# A minibinder for a FlgD/Vpr Ig-like domain

An arginine in a surface loop, offering both a positive charge and a long flank to rest against, marks this site on the FlgD/Vpr Ig-like domain-containing protein of a Poribacteria bacterium. All structures and binding outcomes described here are computed rather than measured.

Target: MDKIQALDSANLKPDSLTCQPRVFSPKGNAFSTHTTISFTLDQPANVSVKVYNVAGQLVEWMAQQQTFSSGKQAIRWNGRDSDGEVVATGLYIVTVTVGDQRQDKVVNVWNH

Starting binder, 70 residues: EEELDEEERFDISAEDFIEFLKEALEQVKEVFPDKEKRKEFWEYIKKVFHELPASHDSKEFKELLEEFME

The binder's first helix crosses that arginine, target Arg22, and a neighbouring strand. Its second helix covers target Leu91 and Trp110, and its N-terminal loop reaches target Tyr52 and Ile93. Mutations always refer to the binder.

## The first helix and its approach

After p.Phe10Leu + p.Glu19Lys + p.Phe20Gln + p.Tyr44Ile, predicted affinity falls below that of the starting design. No reliable complex is obtained, so only the old contacts are informative. Binder Phe10 rested on target Tyr52 and Ile93, Phe20 on Leu91 and Val106, and Tyr44 on Trp110, while Glu19 paired with target Arg22 and Lys105. Lost aromatic surface and a reversed charge may both contribute.

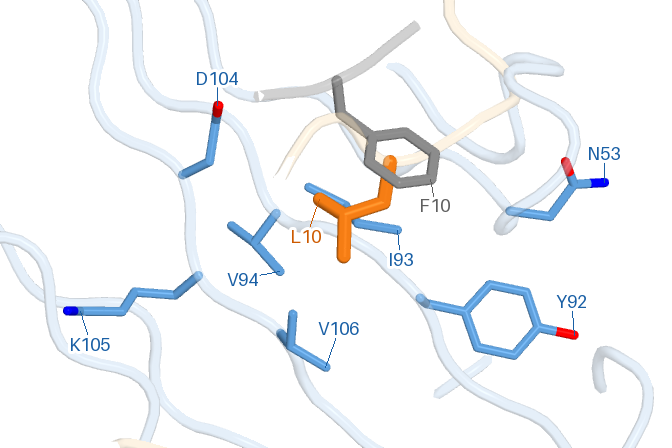
The p.Phe10Leu mutation is overlaid near target Ile93 and Val106, with the old side chain gray, the new one orange and target residues blue. In every panel, a dashed line is a polar contact in that particular model; the description keeps to bonds found in a majority of the models.

Following p.Glu8Arg + p.Asp16Gly + p.Phe20Met, the complex shows impaired predicted binding, again without a trustworthy placement. Binder Glu8 only grazed the target, but Asp16 formed salt bridges with target Arg22 and Lys105. Glycine cannot make these and tends to loosen a helix, while methionine lacks the broad face of binder Phe20.

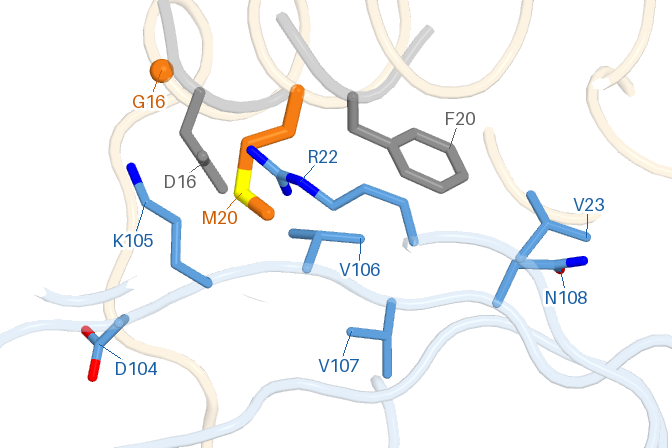
The p.Phe20Met and p.Asp16Gly mutations are overlaid near target Arg22, Lys105 and Val106.

Consider p.Ile12Met + p.Ala24Met, which is predicted to help binding. Binder residue 12 trades target Ile93 for Lys105 and keeps Val106. Binder Ala24 hardly reached target Val23, whereas Met24 lies against both Val23 and Arg22, plausibly filling spare room. Binder Gln27 also gains a hydrogen bond to target Gln20. Both mutations are carried forward, their separate contributions unknown.

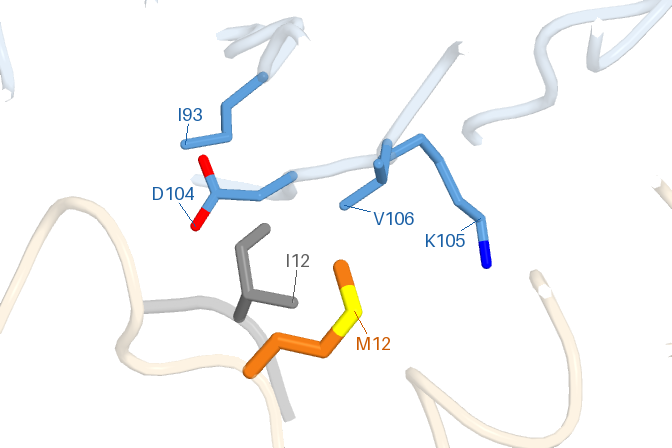
The p.Ile12Met mutation is shown with target Ile93, Lys105 and Val106.

## The surface around target Leu91 and Val106

The binder bearing p.Glu2Pro + p.Arg9Ser + p.Val48Asp outperforms the best design so far in predicted affinity. Binder Val48 touched only target Leu91. Asp48 also meets target Val54 and Gly90 and hydrogen-bonds to the Leu91 backbone, which may explain how a carboxylate suits this largely nonpolar spot. Binder Pro2, like the glutamate before it, contributes little contact, and Ser9 gives up target Gly56 for a faint approach to Arg102. All three are retained.

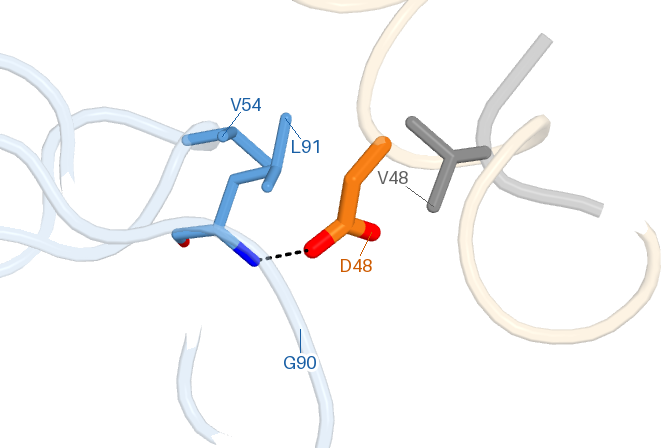
The p.Val48Asp mutation is shown with target Val54, Gly90 and Leu91.

After p.Phe20Met + p.Phe32Leu + p.Phe41Leu, the binder shows a large loss in predicted affinity. It shifts on the target, with Met20 leaving target Arg22, Leu91 and Val107 for Ile93, Asp104 and Lys105. Binder Leu32 keeps target Phe31 but loses Ala30 and Trp110, while Leu41 still reaches Trp110. The smaller side chains probably fill the interface less well.

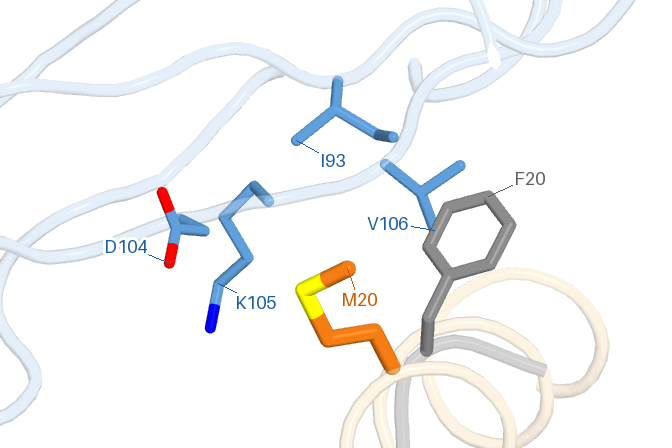
The p.Phe20Met mutation is shown with target Ile93, Asp104, Lys105 and Val106.

Following p.Leu4Tyr + p.Phe20Met, modelled binding is impaired. Binder residue 4 makes no lasting contact in either form. Met20 moves as before, and the shifted binder loses the salt bridges from its Glu8 to target Arg102 and from its Glu19 to target Lys105.

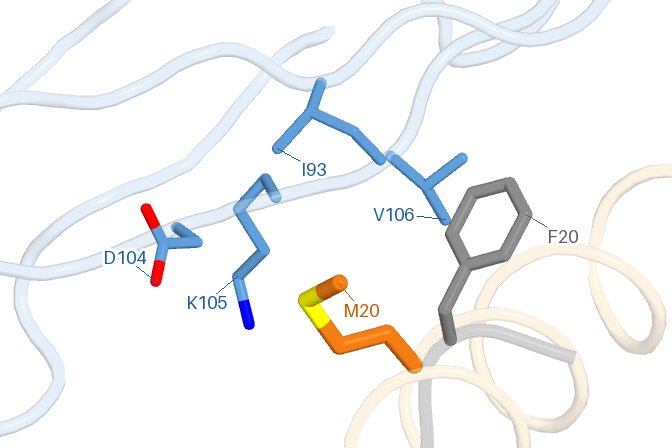
The p.Phe20Met mutation is shown beside target Ile93 and Asp104 to Val106.

Turning to p.Asp5Leu + p.Phe20Met, the prediction is again weaker binding. Binder residue 5 stays clear of the target, and the same shift and salt-bridge losses recur. With different companion mutations giving the same picture, the likely cause is removal of the Phe20 ring, which appears to hold the helix in register.

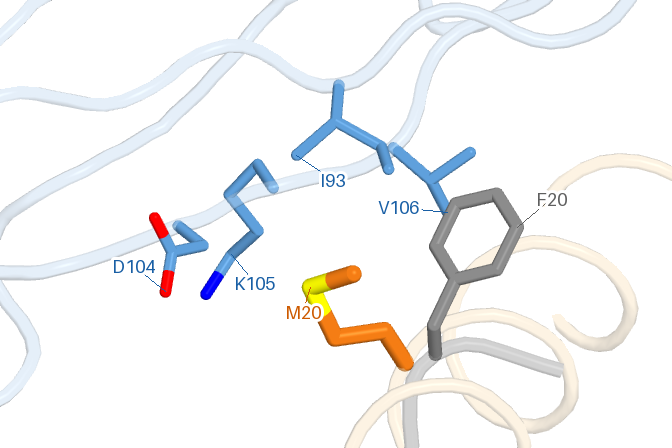
The p.Phe20Met mutation is shown against target Ile93, Asp104, Lys105 and Val106.

## The target's Arg22 loop and its surroundings

The binder bearing p.Asp16Trp + p.Gln27Trp + p.Tyr44Thr + p.Asp48Tyr falls far short of the best design so far in predicted affinity. No dependable arrangement emerges. Binder Gln27 hydrogen-bonded to target Gln20 and the backbone of Arg22 and Val23, a pattern tryptophan is unlikely to reproduce. The backbone bond of binder Asp48 and the contact of Tyr44 with target Trp110 and His112 are also at stake. Binder Asp16 was by now peripheral.

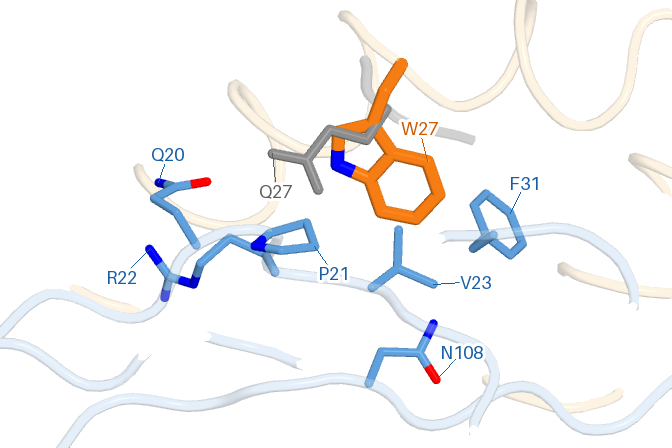
The p.Gln27Trp mutation is overlaid near target Gln20, Pro21, Arg22 and Val23.

After p.Phe10Tyr + p.Glu19Tyr + p.Phe20Tyr + p.Glu23Gln, predicted affinity drops sharply. Binder Tyr10 gains a hydrogen bond to the target Val54 backbone, but the binder shifts and Tyr20 leaves target Arg22 and Leu91. Binder Tyr19 loses the salt bridge to target Lys105, and Gln23 loses both the bridge to Arg22 and the bond to Gln20. One new polar contact apparently cannot offset these losses.

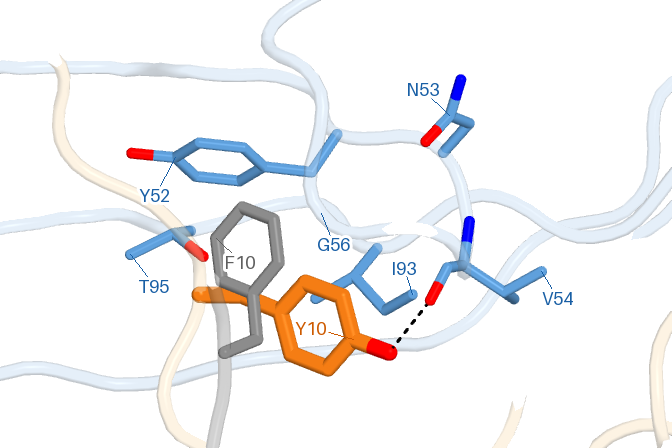
The p.Phe10Tyr mutation is shown with target Tyr52, Val54, Gly56 and Ile93.

Following p.Gln27Gly + p.Glu40Asp, predicted binding is severely impaired, and the binder cannot be placed with confidence. Binder Glu40 only brushed target Trp110, and aspartate keeps its charge. Glycine is the stronger suspect, since it removes the amide that gripped the target's Arg22 loop and may destabilize the helix.

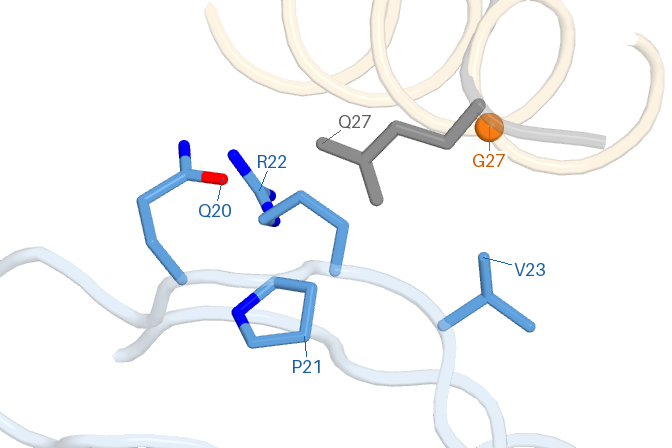
The p.Gln27Gly mutation is overlaid near target Gln20 to Val23.

## The binder's N-terminal loop and second helix

Take p.Glu8Lys + p.Val31Gly + p.Phe49Gly + p.Leu64Val, which is predicted to hurt binding greatly. Binder Lys8 replaces a salt bridge to target Arg102 with a nearby like charge and loses a backbone bond to target Gly56. The glycines surrender nonpolar contact, almost entirely with target Ala30 and Phe31 at binder residue 31, and with target Leu91 at residue 49. Binder residue 64 lies outside the interface. Repulsion and lost packing could both matter.

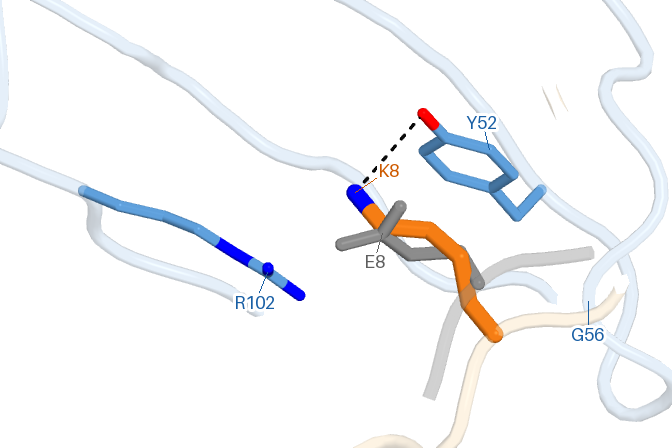
The p.Glu8Lys mutation is shown with target Tyr52, Gly56 and Arg102.

The binder bearing p.Leu4Gln + p.Glu7Val + p.Glu19Gln performs like the best design so far in predicted affinity, and is not retained. Binder Val7 gains contact with target Tyr52 and a backbone bond to Gly56, while Gln19 loses the salt bridge to target Lys105. Binder residue 4 remains unengaged. The changes may cancel, or each may matter little.

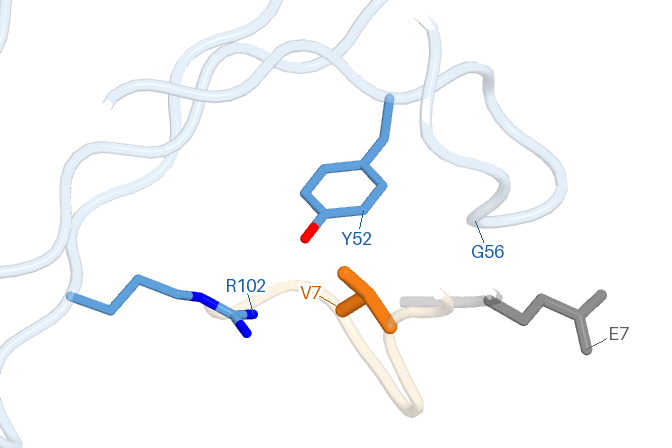
The p.Glu7Val mutation is shown with target Tyr52, Gly56 and Arg102.

After p.Met12Ile + p.Glu19Lys, the binder shows a large predicted loss in affinity. Binder residue 12 slides from target Val106 to Asp104, Lys19 finds no partner, and Phe20 disengages from target Arg22, Leu91 and Val107. Isoleucine was accommodated in the starting design, so a positive charge near target Arg22 and Lys105 is a plausible cause, although it is never tested alone.

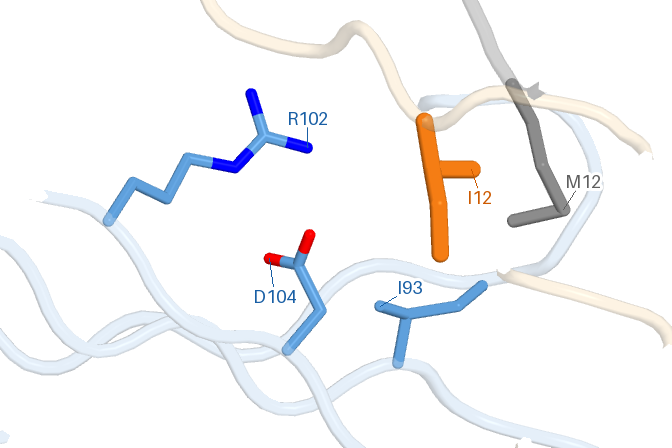
The p.Met12Ile mutation is shown with target Ile93, Arg102 and Asp104.

Following p.Glu3Tyr + p.Glu6Leu + p.Glu8Ser + p.Tyr44Ile, the complex shows improved predicted binding. The binder's loop rearranges: Tyr3 rests on target Gly56, Leu6 meets Val54, and Leu4 takes over the backbone bond to Gly56 from residue 8. Salt bridges from binder Glu3 to target Lys50 and from Glu8 to Arg102 disappear, suggesting that nonpolar contact can replace them. Binder Ile44 keeps the tyrosine's contacts with target Trp110 and His112. All four are carried forward.

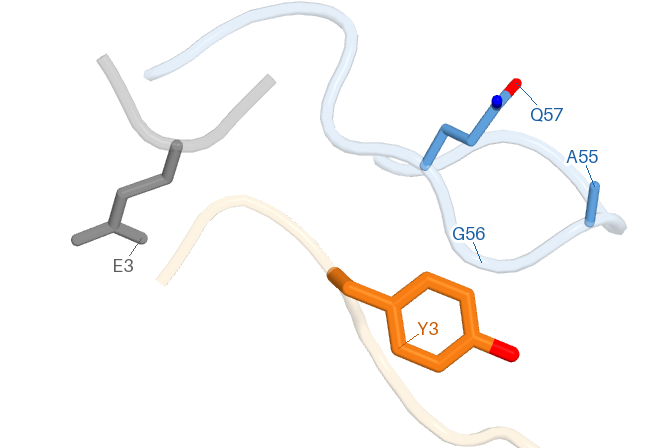
The p.Glu3Tyr mutation is shown with target Ala55, Gly56 and Gln57.

Consider next p.Tyr3Phe + p.Gln27Ser + p.Ile45Tyr, predicted to weaken binding markedly. No credible complex results. Binder residue 3, beside target Gly56, loses only a hydroxyl. Serine is probably too short for the hydrogen bonds of binder Gln27, and tyrosine may crowd the space where Ile45 met target Gly90, Leu91 and Asn108.

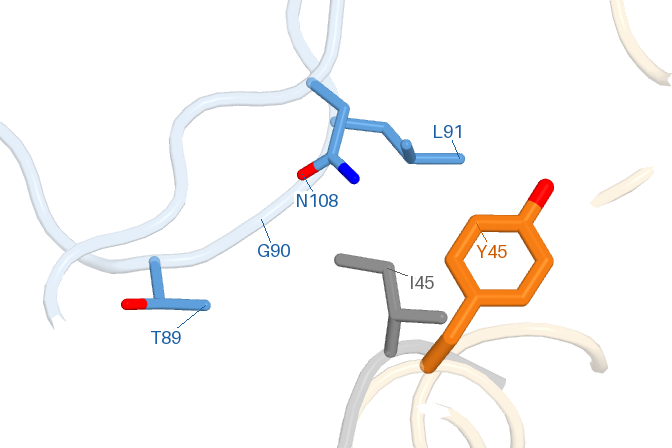
The p.Ile45Tyr mutation is overlaid near target Gly90, Leu91 and Asn108.

The binder bearing p.Asp5Leu + p.Phe41Leu greatly underperforms the best design so far in predicted affinity, with no well-defined placement. Binder Asp5 had no stable target contact, whereas Phe41 lay against target Trp110. Losing that aromatic pairing may be responsible, but both mutations appear only in weaker designs and neither is isolated.

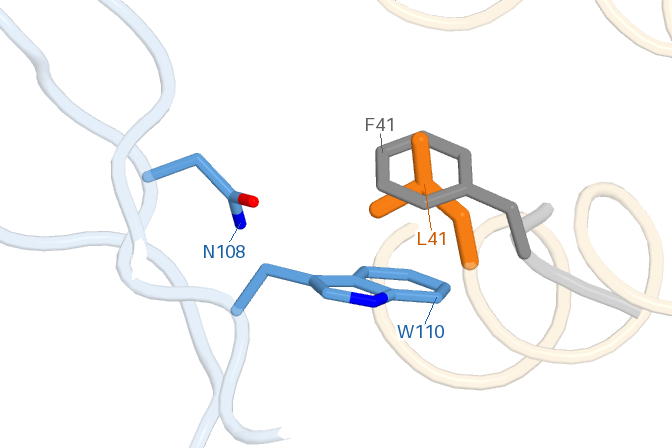
The p.Phe41Leu mutation is shown with target Asn108 and Trp110.

## The whole interface

The best design overall is the one that adds p.Glu3Tyr + p.Glu6Leu + p.Glu8Ser + p.Tyr44Ile to the earlier p.Ile12Met + p.Ala24Met and p.Glu2Pro + p.Arg9Ser + p.Val48Asp. Its interface is modelled with confidence, and its predicted binding is far better than that of the starting design.

Final binder: EPYLDLESSFDMSAEDFIEFLKEMLEQVKEVFPDKEKRKEFWEIIKKDFHELPASHDSKEFKELLEEFME

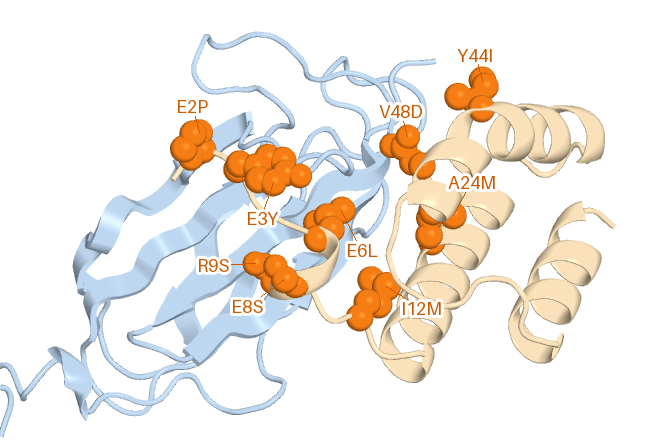
The final complex is shown with the target pale blue, the binder pale orange and side chains that differ from the start as orange spheres.

The predictions favor a nonpolar interface secured by a few well-placed polar groups. On the binder's first helix, they favor Phe20 over target Leu91 and Val106, Glu23 against target Arg22, and Gln27 bonded to that loop's backbone, with Met12 and Met24 adding flexible packing nearby. Binder Val31, Phe32 and Phe41 cover target Phe31 and Trp110, and position 44 accepts isoleucine or tyrosine. Around target Leu91, the preferred set is binder Ile45, Phe49 and a backbone-bonding Asp48. The binder's N-terminal loop is more adaptable, and does well with hydrophobic side chains and backbone pairing near target Val54 and Gly56.

Although the evidence comes from combined mutations, the predictions argue against replacing binder Phe20 or Gln27, shrinking the aromatic residues beside target Trp110, putting glycine at packing positions, or facing target Arg22, Arg102 and Lys105 with positive charge.